# Side-chain changes in a nanobody against pyridoxamine 5'-phosphate oxidase

The starting design is a 124-residue nanobody that sits across several strands and neighbouring loops of its target, pyridoxamine 5'-phosphate oxidase from Amycolatopsis. All structures and binding effects here are computed, not measured.

Target sequence: MTKNAPPRPLDETALSAFLAEHTFGALATLKRDGRPHLSTVLYDWDPGTREVRISTTEDRLKVKQLRNNPTASLYVSSADHWKFAVVEGKAELSEVTRTPEGERRLFITLKTDKLYGTALDIA

Starting nanobody: QVQLVESVGGLVQPGDSLRLSCAASGPGFFGGLRAWFRQVPGKEREFVSHILKDISIEYADSVEGRFTISRDSAKRTVYLQMNTLAPEDTAAYYCAAHTYGYYVSRDPESYDSWGQGTLVTVSS

A model of the two together, with the target as the first chain:
């Protein structure tokens, strides 16, 4: 019986590819009292700029929280949860735009300060 | 401000295959709704297919089973694989994007960015 391998850190190339292939993540934003708020988001990853983009309606709690404190993290996991990536950074909010469907939406752009993640190879 | 550029189309025979690509360049949201439309001169643009990441893929009834839409996020490109082409598939093919694209739509008015189009001709 060989010993179990430890979790393997993923390099920038692997993390960027992982982010580009996935669709949903958990966005962590901060409440006024400093407690984390988590929400499920659809996101897009731009490997060239190292930015996460999220479209949302202007009245969501995450938008209010990011106007107050732009610090955020995005957690993205594989379906089996043994591989993940985290984007840590600061968010910028676009101007509000009316969509063709009549909604008032904006982009959250998370500028990457740190990108990390690991994989655990299971049997 | 997404710029969309289609690959060169072509002249093919009935039953042939052709693959179109649409590359996105410039700053902007890539991962939203991307679509293919087509237009015969004198007629309105017709929905062909759209893709929203790995969540949703839809086809017009006239192409389902023959055409396949796909994407490559690393290359910021979407593809349309067109198999079993027939003369009624002759058209200018356009790719399109919905900048805030978490919503699916077959209506060309819902798309805010368009390629310049590429001609596909299937001999009769």
């Amino acid at each position: 019986m060989t010993k179990n391998a430890p979790p393997r850190p993923l390099d920038e190339t692997a993390l960027s590819a992982f982010l580009a292939e996935h669709t949903f993540g958990a966005l962590a934003t901060l409440k006024r009292d400093g407690r984390p708020h988590l929400s499920t988001v659809l996101y897009d990853w731009d490997p060239g700029t190292r930015e996460v983009r999220i479209s949302t309606t202007e009245d969501r709690l995450k938008v209010k929280q990011l106007r107050n404190n732009p610090t955020a993290s995005l957690y993205v996991s594989s379906a089996d949860h043994w591989k993940f990536a985290v984007v840590e950074g600061k968010a910028e909010l676009s101007e509000v735009t009316r969509t063709p469907e009549g909604e008032r939406r904006l982009f959250i752009t998370l500028k990457t300060d740190k990108l990390y993640g690991t994989a655990l190879d299971i049997a | 401000q997404v710029q969309l550029v289609e690959s060169v189309g072509g002249l093919v025979q009935p039953g042939d295959s052709l693959r179109l690509s649409c590359a996105a360049s410039g700053p902007g949201f890539f991962g939203g709704l991307r679509a293919w439309f087509r237009q015969v001169p004198g007629k309105e643009r017709e929905f062909v297919s759209h893709i929203l990441k790995d969540i949703s893929i839809e086809y017009a009834d006239s192409v389902e089973g023959r055409f396949t839409i796909s994407r490559d996020s690393a290359k910021r490109t979407v593809y349309l694989q067109m198999n079993t082409l027939a003369p009624e598939d002759t058209a200018a093919y356009y790719c399109a994007a919905h900048t805030y694209g978490y919503y699916v739509s077959r209506d060309p008015e819902s798309y805010d960015s368009w390629g310049q189009g590429t001609l596909v001709t299937v001999s009769s």

Numbering runs sequentially along each chain, without an antibody scheme. In the binder's CDR1, F29 rests on target D44, R53 and F107. In CDR2, K53 forms a salt bridge with target D44, while D54 and I55 meet target T23. In CDR3, H98 hydrogen-bonds to target E101, Y100 lies against target T97, R105 and F107, and Y102 reaches target L42 and S55.

Each round changes the reference, meaning the best binder so far.

## Round 1: F30L

The binder is changed by F30L, with no net effect predicted on binding. In CDR1, F30 hydrogen-bonds to target D44 through its backbone, whereas leucine only grazes that residue. Neither the ring nor that bond appears essential here. The starting design remains the reference.

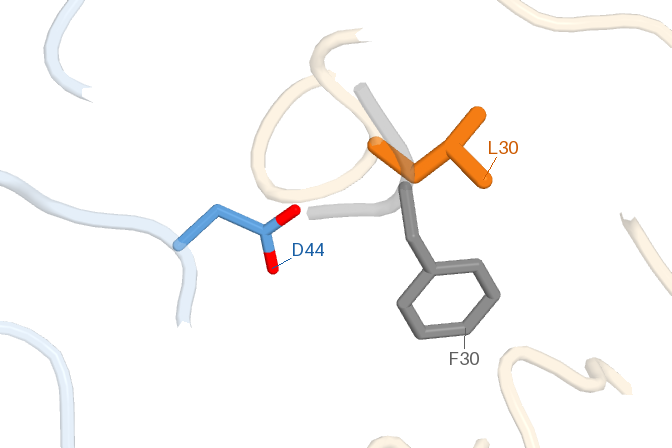
F30L beside target D44, with the old side chain gray, the new one orange and the target's residues blue. The close-ups each come from a single predicted structure, whose polar contacts are dashed; only those that persist from model to model count as bonds in the text.

## Round 2: H98R

Predicted affinity improves with H98R. The CDR3 histidine's hydrogen bond to target E101 becomes a salt bridge, and arginine's long, reliably positive side chain plausibly suits this acidic loop residue. Elsewhere, binder F30 settles against target S55 and F107 and the backbone of binder G101 bonds to target S55, while binder F29 and Y100 lose some packing. H98R is carried forward.

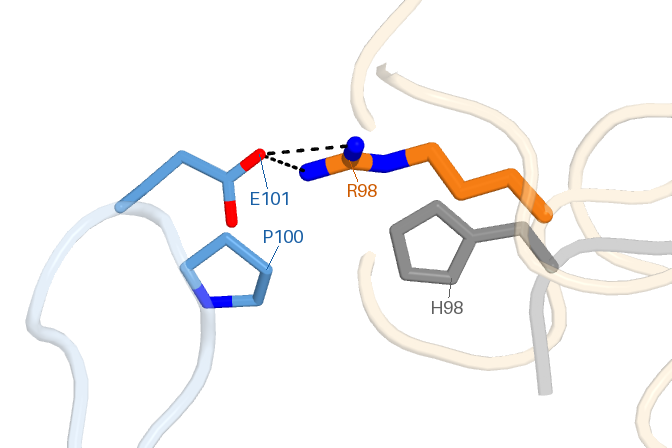
H98R with target P100 and E101.

## Round 3: D54N

With the reference as the baseline, D54N raises predicted affinity. Both CDR2 side chains hydrogen-bond to target T23, so the contacts do not explain the gain. Asparagine keeps the shape but drops the negative charge, which may help near target E21. D54N joins the reference.

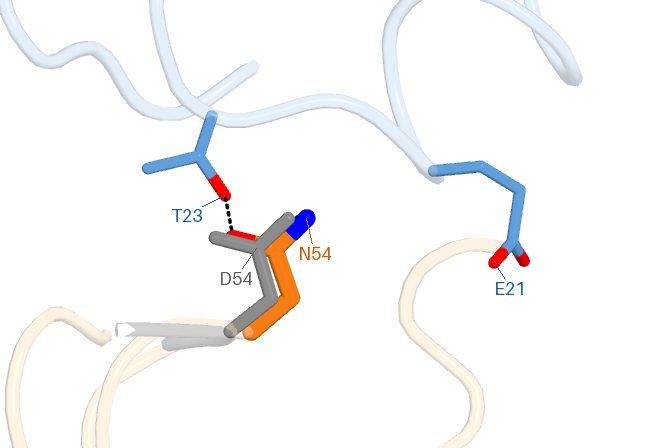
D54N with target E21 and T23.

## Round 4: Y100Q

Where Y100Q is made, predicted affinity slips. The CDR3 tyrosine, now lying against target T99 and P100, gives way to a glutamine that hydrogen-bonds to target T97 and leans on F107. In this setting, the new contacts apparently fail to repay the lost ring packing. The reference stands.

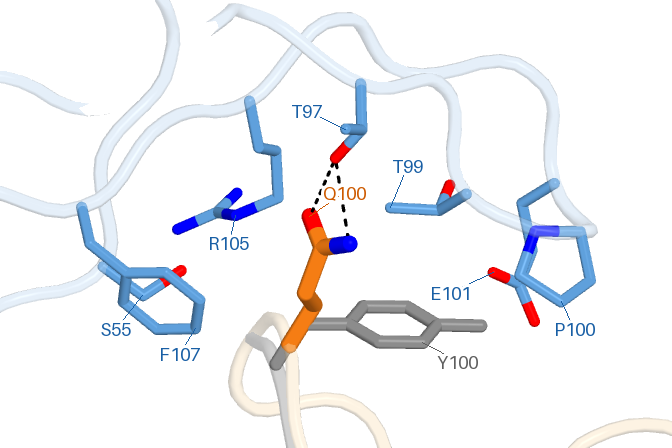
Y100Q among target S55, T97, T99, P100, E101, R105 and F107.

## Round 5: K53Y + R98K + T99I

Relative to the reference, K53Y + R98K + T99I makes the modelled interaction weaker. Tyrosine at binder position 53 still rests on target T23, but loses lysine's salt bridge to target D44 and its hydrogen bond to the Y43 backbone. Binder K98 preserves the bridge to target E101, and I99 stays peripheral. The lost polar contacts are a plausible cause, though the changes cannot be separated. None is kept.

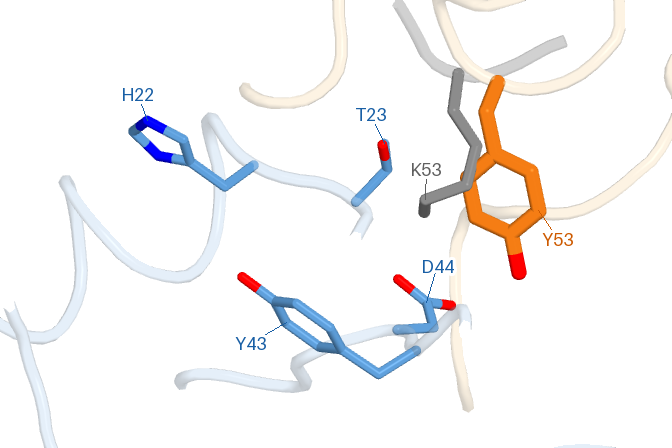
K53Y with target H22, T23, Y43 and D44.

## Round 6: T99N

The binder is changed by T99N, and the predicted result is impaired binding. Either CDR3 side chain only brushes target F107, so direct contacts explain little. The effect may run through CDR1, where F29 gains packing on the target and F30 loses it. The change is set aside.

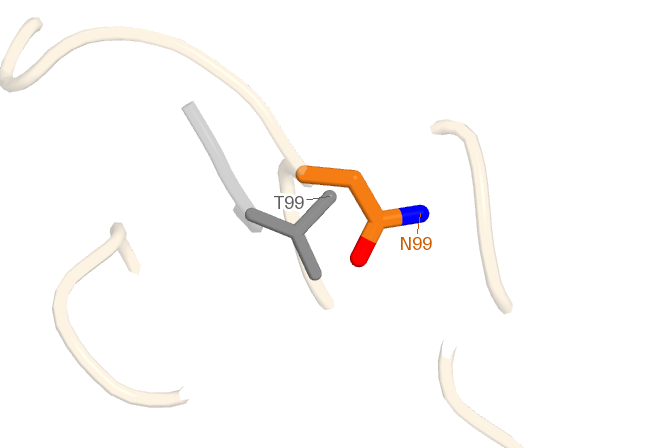
T99N, with no target residue close enough to be drawn.

## Round 7: T99N + Y100Q + Y103R

For T99N + Y100Q + Y103R, computed affinity is improved. Binder Y103 hardly reaches target E103, but arginine lies against target E101 and forms a salt bridge with it. Binder Q100 leaves the tyrosine's place on target T99 and P100, hydrogen-bonding to target S55 and T97 and resting on R105 and F107. Binder N99 stays peripheral, and F29 again gains packing as F30 loses it.

T99N and Y100Q each lower predicted affinity alone, so context matters. The added positive charge is an attractive explanation, but Y103R is not tested by itself. All three changes enter the reference.

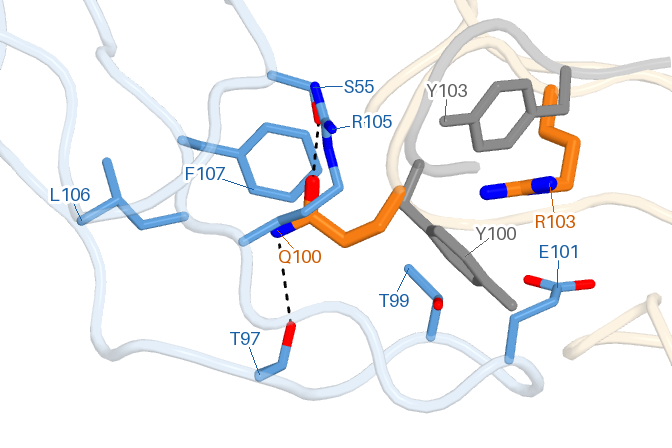
Y100Q and Y103R among target S55, T97, T99, E101, R105, L106 and F107.

## Round 8: R98P

Measured against the reference in the model, R98P sharply lowers predicted affinity. The salt bridge to target E101 disappears, and proline finds no lasting contact. Binder Q100 also loses its hydrogen bond to target T97. Besides removing the charge, proline restricts the backbone and may distort CDR3. R98 stays.

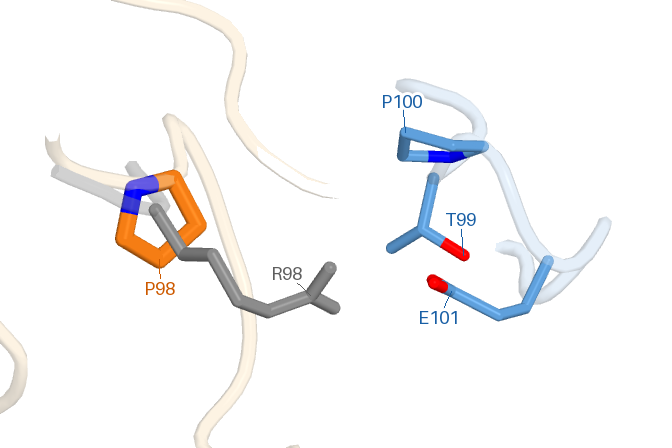
R98P with target T99, P100 and E101.

## Round 9: R98K + N99T + Q100Y

With R98K + N99T + Q100Y, expected affinity slips. Binder K98 keeps the bridge to target E101, and T99 remains marginal. The restored tyrosine lies on target T99, P100 and E101 and bonds to E101 and S55, but gives up glutamine's contacts with target T97, R105 and F107. Since binder R103 is still present, it does not secure the earlier gain regardless of its neighbours. The reference is retained.

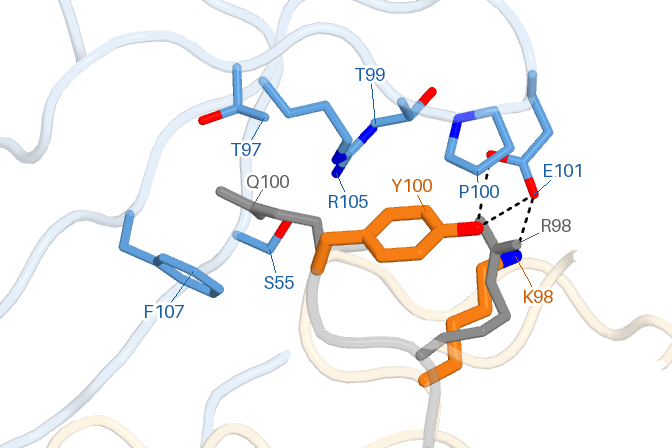
Q100Y and R98K among target S55, T97, T99, P100, E101, R105 and F107.

## Round 10: G28S + Y102N + S110A

G28S + Y102N + S110A makes the predicted interaction much weaker than the reference's. Binder Y102 rests on target L42 and S55 and hydrogen-bonds to both backbones, while the shorter asparagine keeps only the packing on L42. Alanine at binder position 110 loses serine's hydrogen bond to target E101. In CDR1, S28 adds a backbone bond to target R53, where glycine made little contact. The CDR3 losses probably outweigh that addition, and the set is dropped.

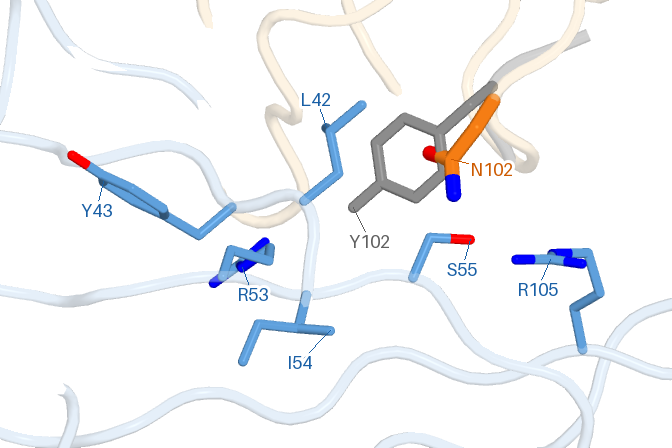
Y102N among target L42, Y43, R53, I54, S55 and R105.

## Round 11: N54G + N99Q + R103D

The binder is changed by N54G + N99Q + R103D, and a large impairment of binding is predicted. Aspartate at binder position 103 replaces the salt bridge with a negative charge close to target E101 and E103. Glycine at 54 loses the hydrogen bond to target T23, and Q99 remains at the margin. Repulsion and the missing bond may both contribute. None of these changes is kept.

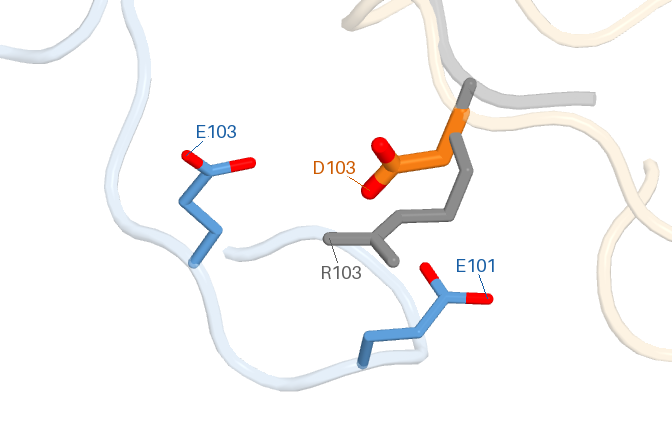
R103D with target E101 and E103.

## Round 12: R98L

Predicted affinity is compromised by R98L. Leucine rests on target P100 but cannot pair with E101, and binder D112 loses its own contact with that proline. Together with H98R and R98P, this suggests that positive charge serves position 98 better than hydrophobic packing does. The reference keeps arginine.

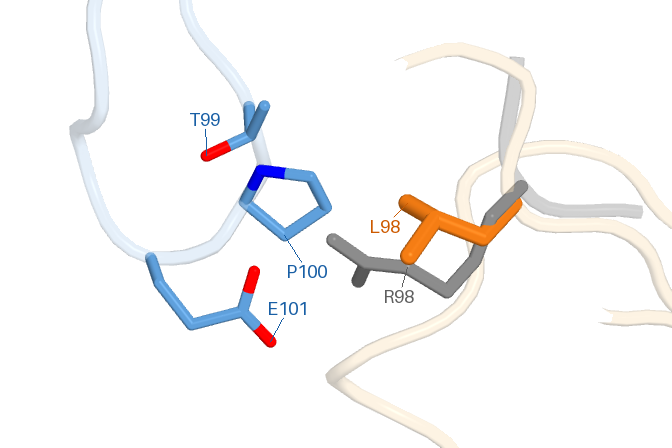
R98L with target T99, P100 and E101.

## Round 13: Y102G

With the reference as the baseline, Y102G greatly lowers computed affinity. Glycine retains none of the tyrosine's packing or hydrogen bonds at target L42 and S55, and it may also loosen CDR3. This single change isolates the importance of Y102, whose ring and hydroxyl seem to anchor the loop on the target's strands. Y102 stays.

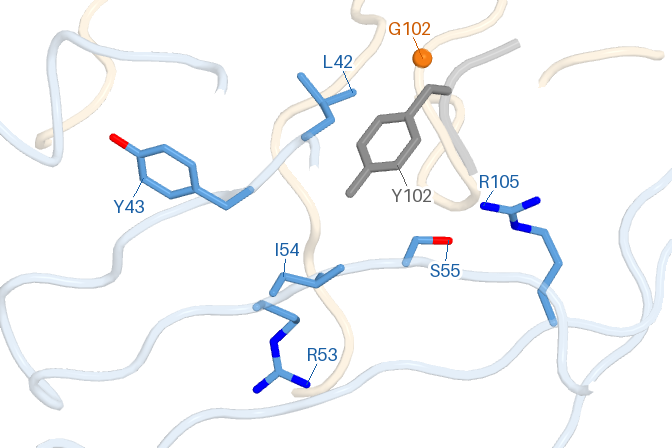
Y102G among target L42, Y43, R53, I54, S55 and R105.

## Round 14: G101H + Y102Q + R103Y

Where G101H + Y102Q + R103Y is made, predicted affinity falls steeply. The binder also shifts on the target. Histidine trades glycine's backbone bond to target S55 for packing and a bond at L42. Binder Q102 still touches target L42 and bonds to the S55 backbone, adding a bond to R105. Binder Y103 meets target E103, with no salt bridge to E101. The new contacts apparently cannot replace the old arrangement, so the reference stands.

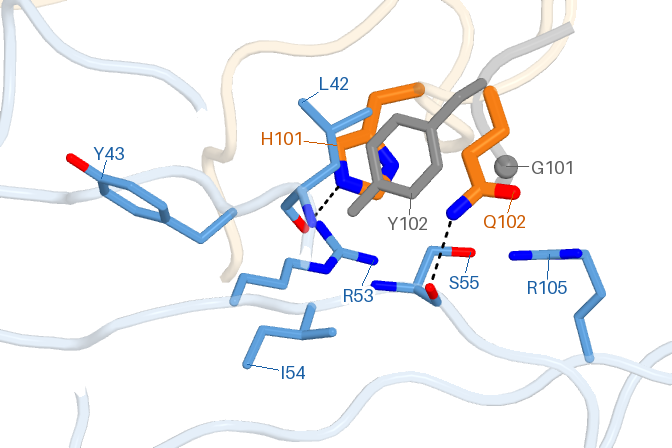
Y102Q and G101H among target L42, Y43, R53, I54, S55 and R105.

## Round 15: I55L

Relative to the reference, I55L weakens the modelled interaction. Both CDR2 side chains lie against target T23, F24 and L42, so the local contacts offer no clear reason. Binder K53 gains a salt bridge to target D44, but framework S73 loses its hold on target A20. Leucine's different branching may seat this edge of the binder less well. I55 is retained.

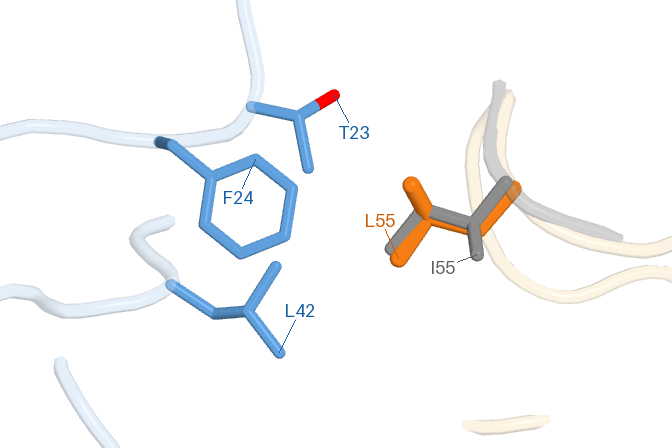
I55L with target T23, F24 and L42.

## Round 16: F30R + N54T + G101D

The binder is changed by F30R + N54T + G101D, and predicted binding suffers greatly. Binder R30 keeps the backbone bond to target D44 and adds a salt bridge to D46. However, T54 loses the hydrogen bond to target T23, and D101 gives up the bond to target S55, resting on R105 with its charge near E103. Framework S73 and R76 also lose contacts. No single cause is isolated, and the set is discarded.

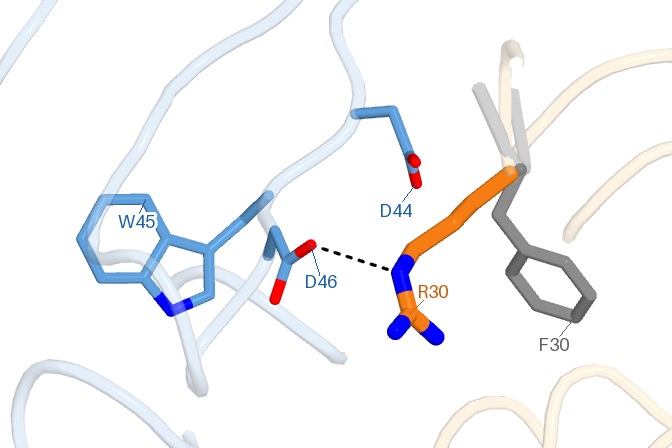
F30R with target D44, W45 and D46.

## The final design

The best design is the reference from round 7, carrying D54N + H98R + T99N + Y100Q + Y103R. It is predicted to bind far better than the start, and its interface is modelled with confidence.

Final nanobody: QVQLVESVGGLVQPGDSLRLSCAASGPGFFGGLRAWFRQVPGKEREFVSHILKNISIEYADSVEGRFTISRDSAKRTVYLQMNTLAPEDTAAYYCAARNQGYRVSRDPESYDSWGQGTLVTVSS

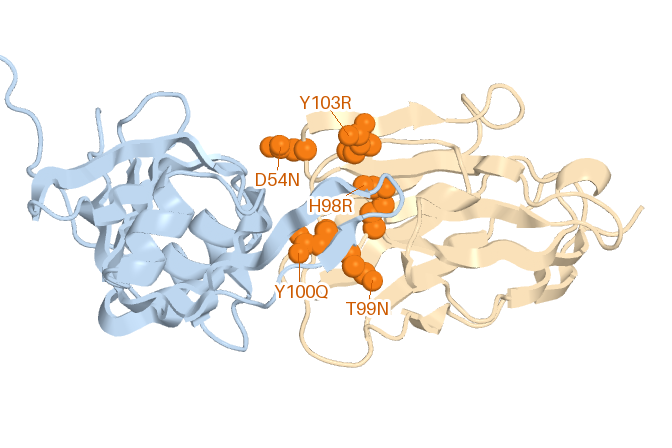
The final complex, with the target pale blue, the binder pale orange and the side chains that differ from the start as orange spheres.

## What this target wants

The predictions favor positive charge facing target E101, supplied by arginines at binder positions 98 and 103, with the clearest evidence at 98. They also favor tyrosine at 102, which combines packing with hydrogen bonds to the backbone of target L42 and S55. Beside it, G101 bonds to target S55, while N99 and Q100 are favored only in combination with R103.

In CDR2, the preference is for a neutral hydrogen-bonding asparagine at 54 against target T23, isoleucine at 55 against target F24 and L42 and, less certainly, lysine at 53. Binder F29 covers target D44, S55 and F107, and framework R76 pairs with target D44 and D46.

The models argue against shrinking binder Y102 or putting proline or leucine at 98. On the evidence of combined changes, they also disfavor acidic side chains near target E101 and E103, and losing the hydrogen bond from binder position 54 to target T23.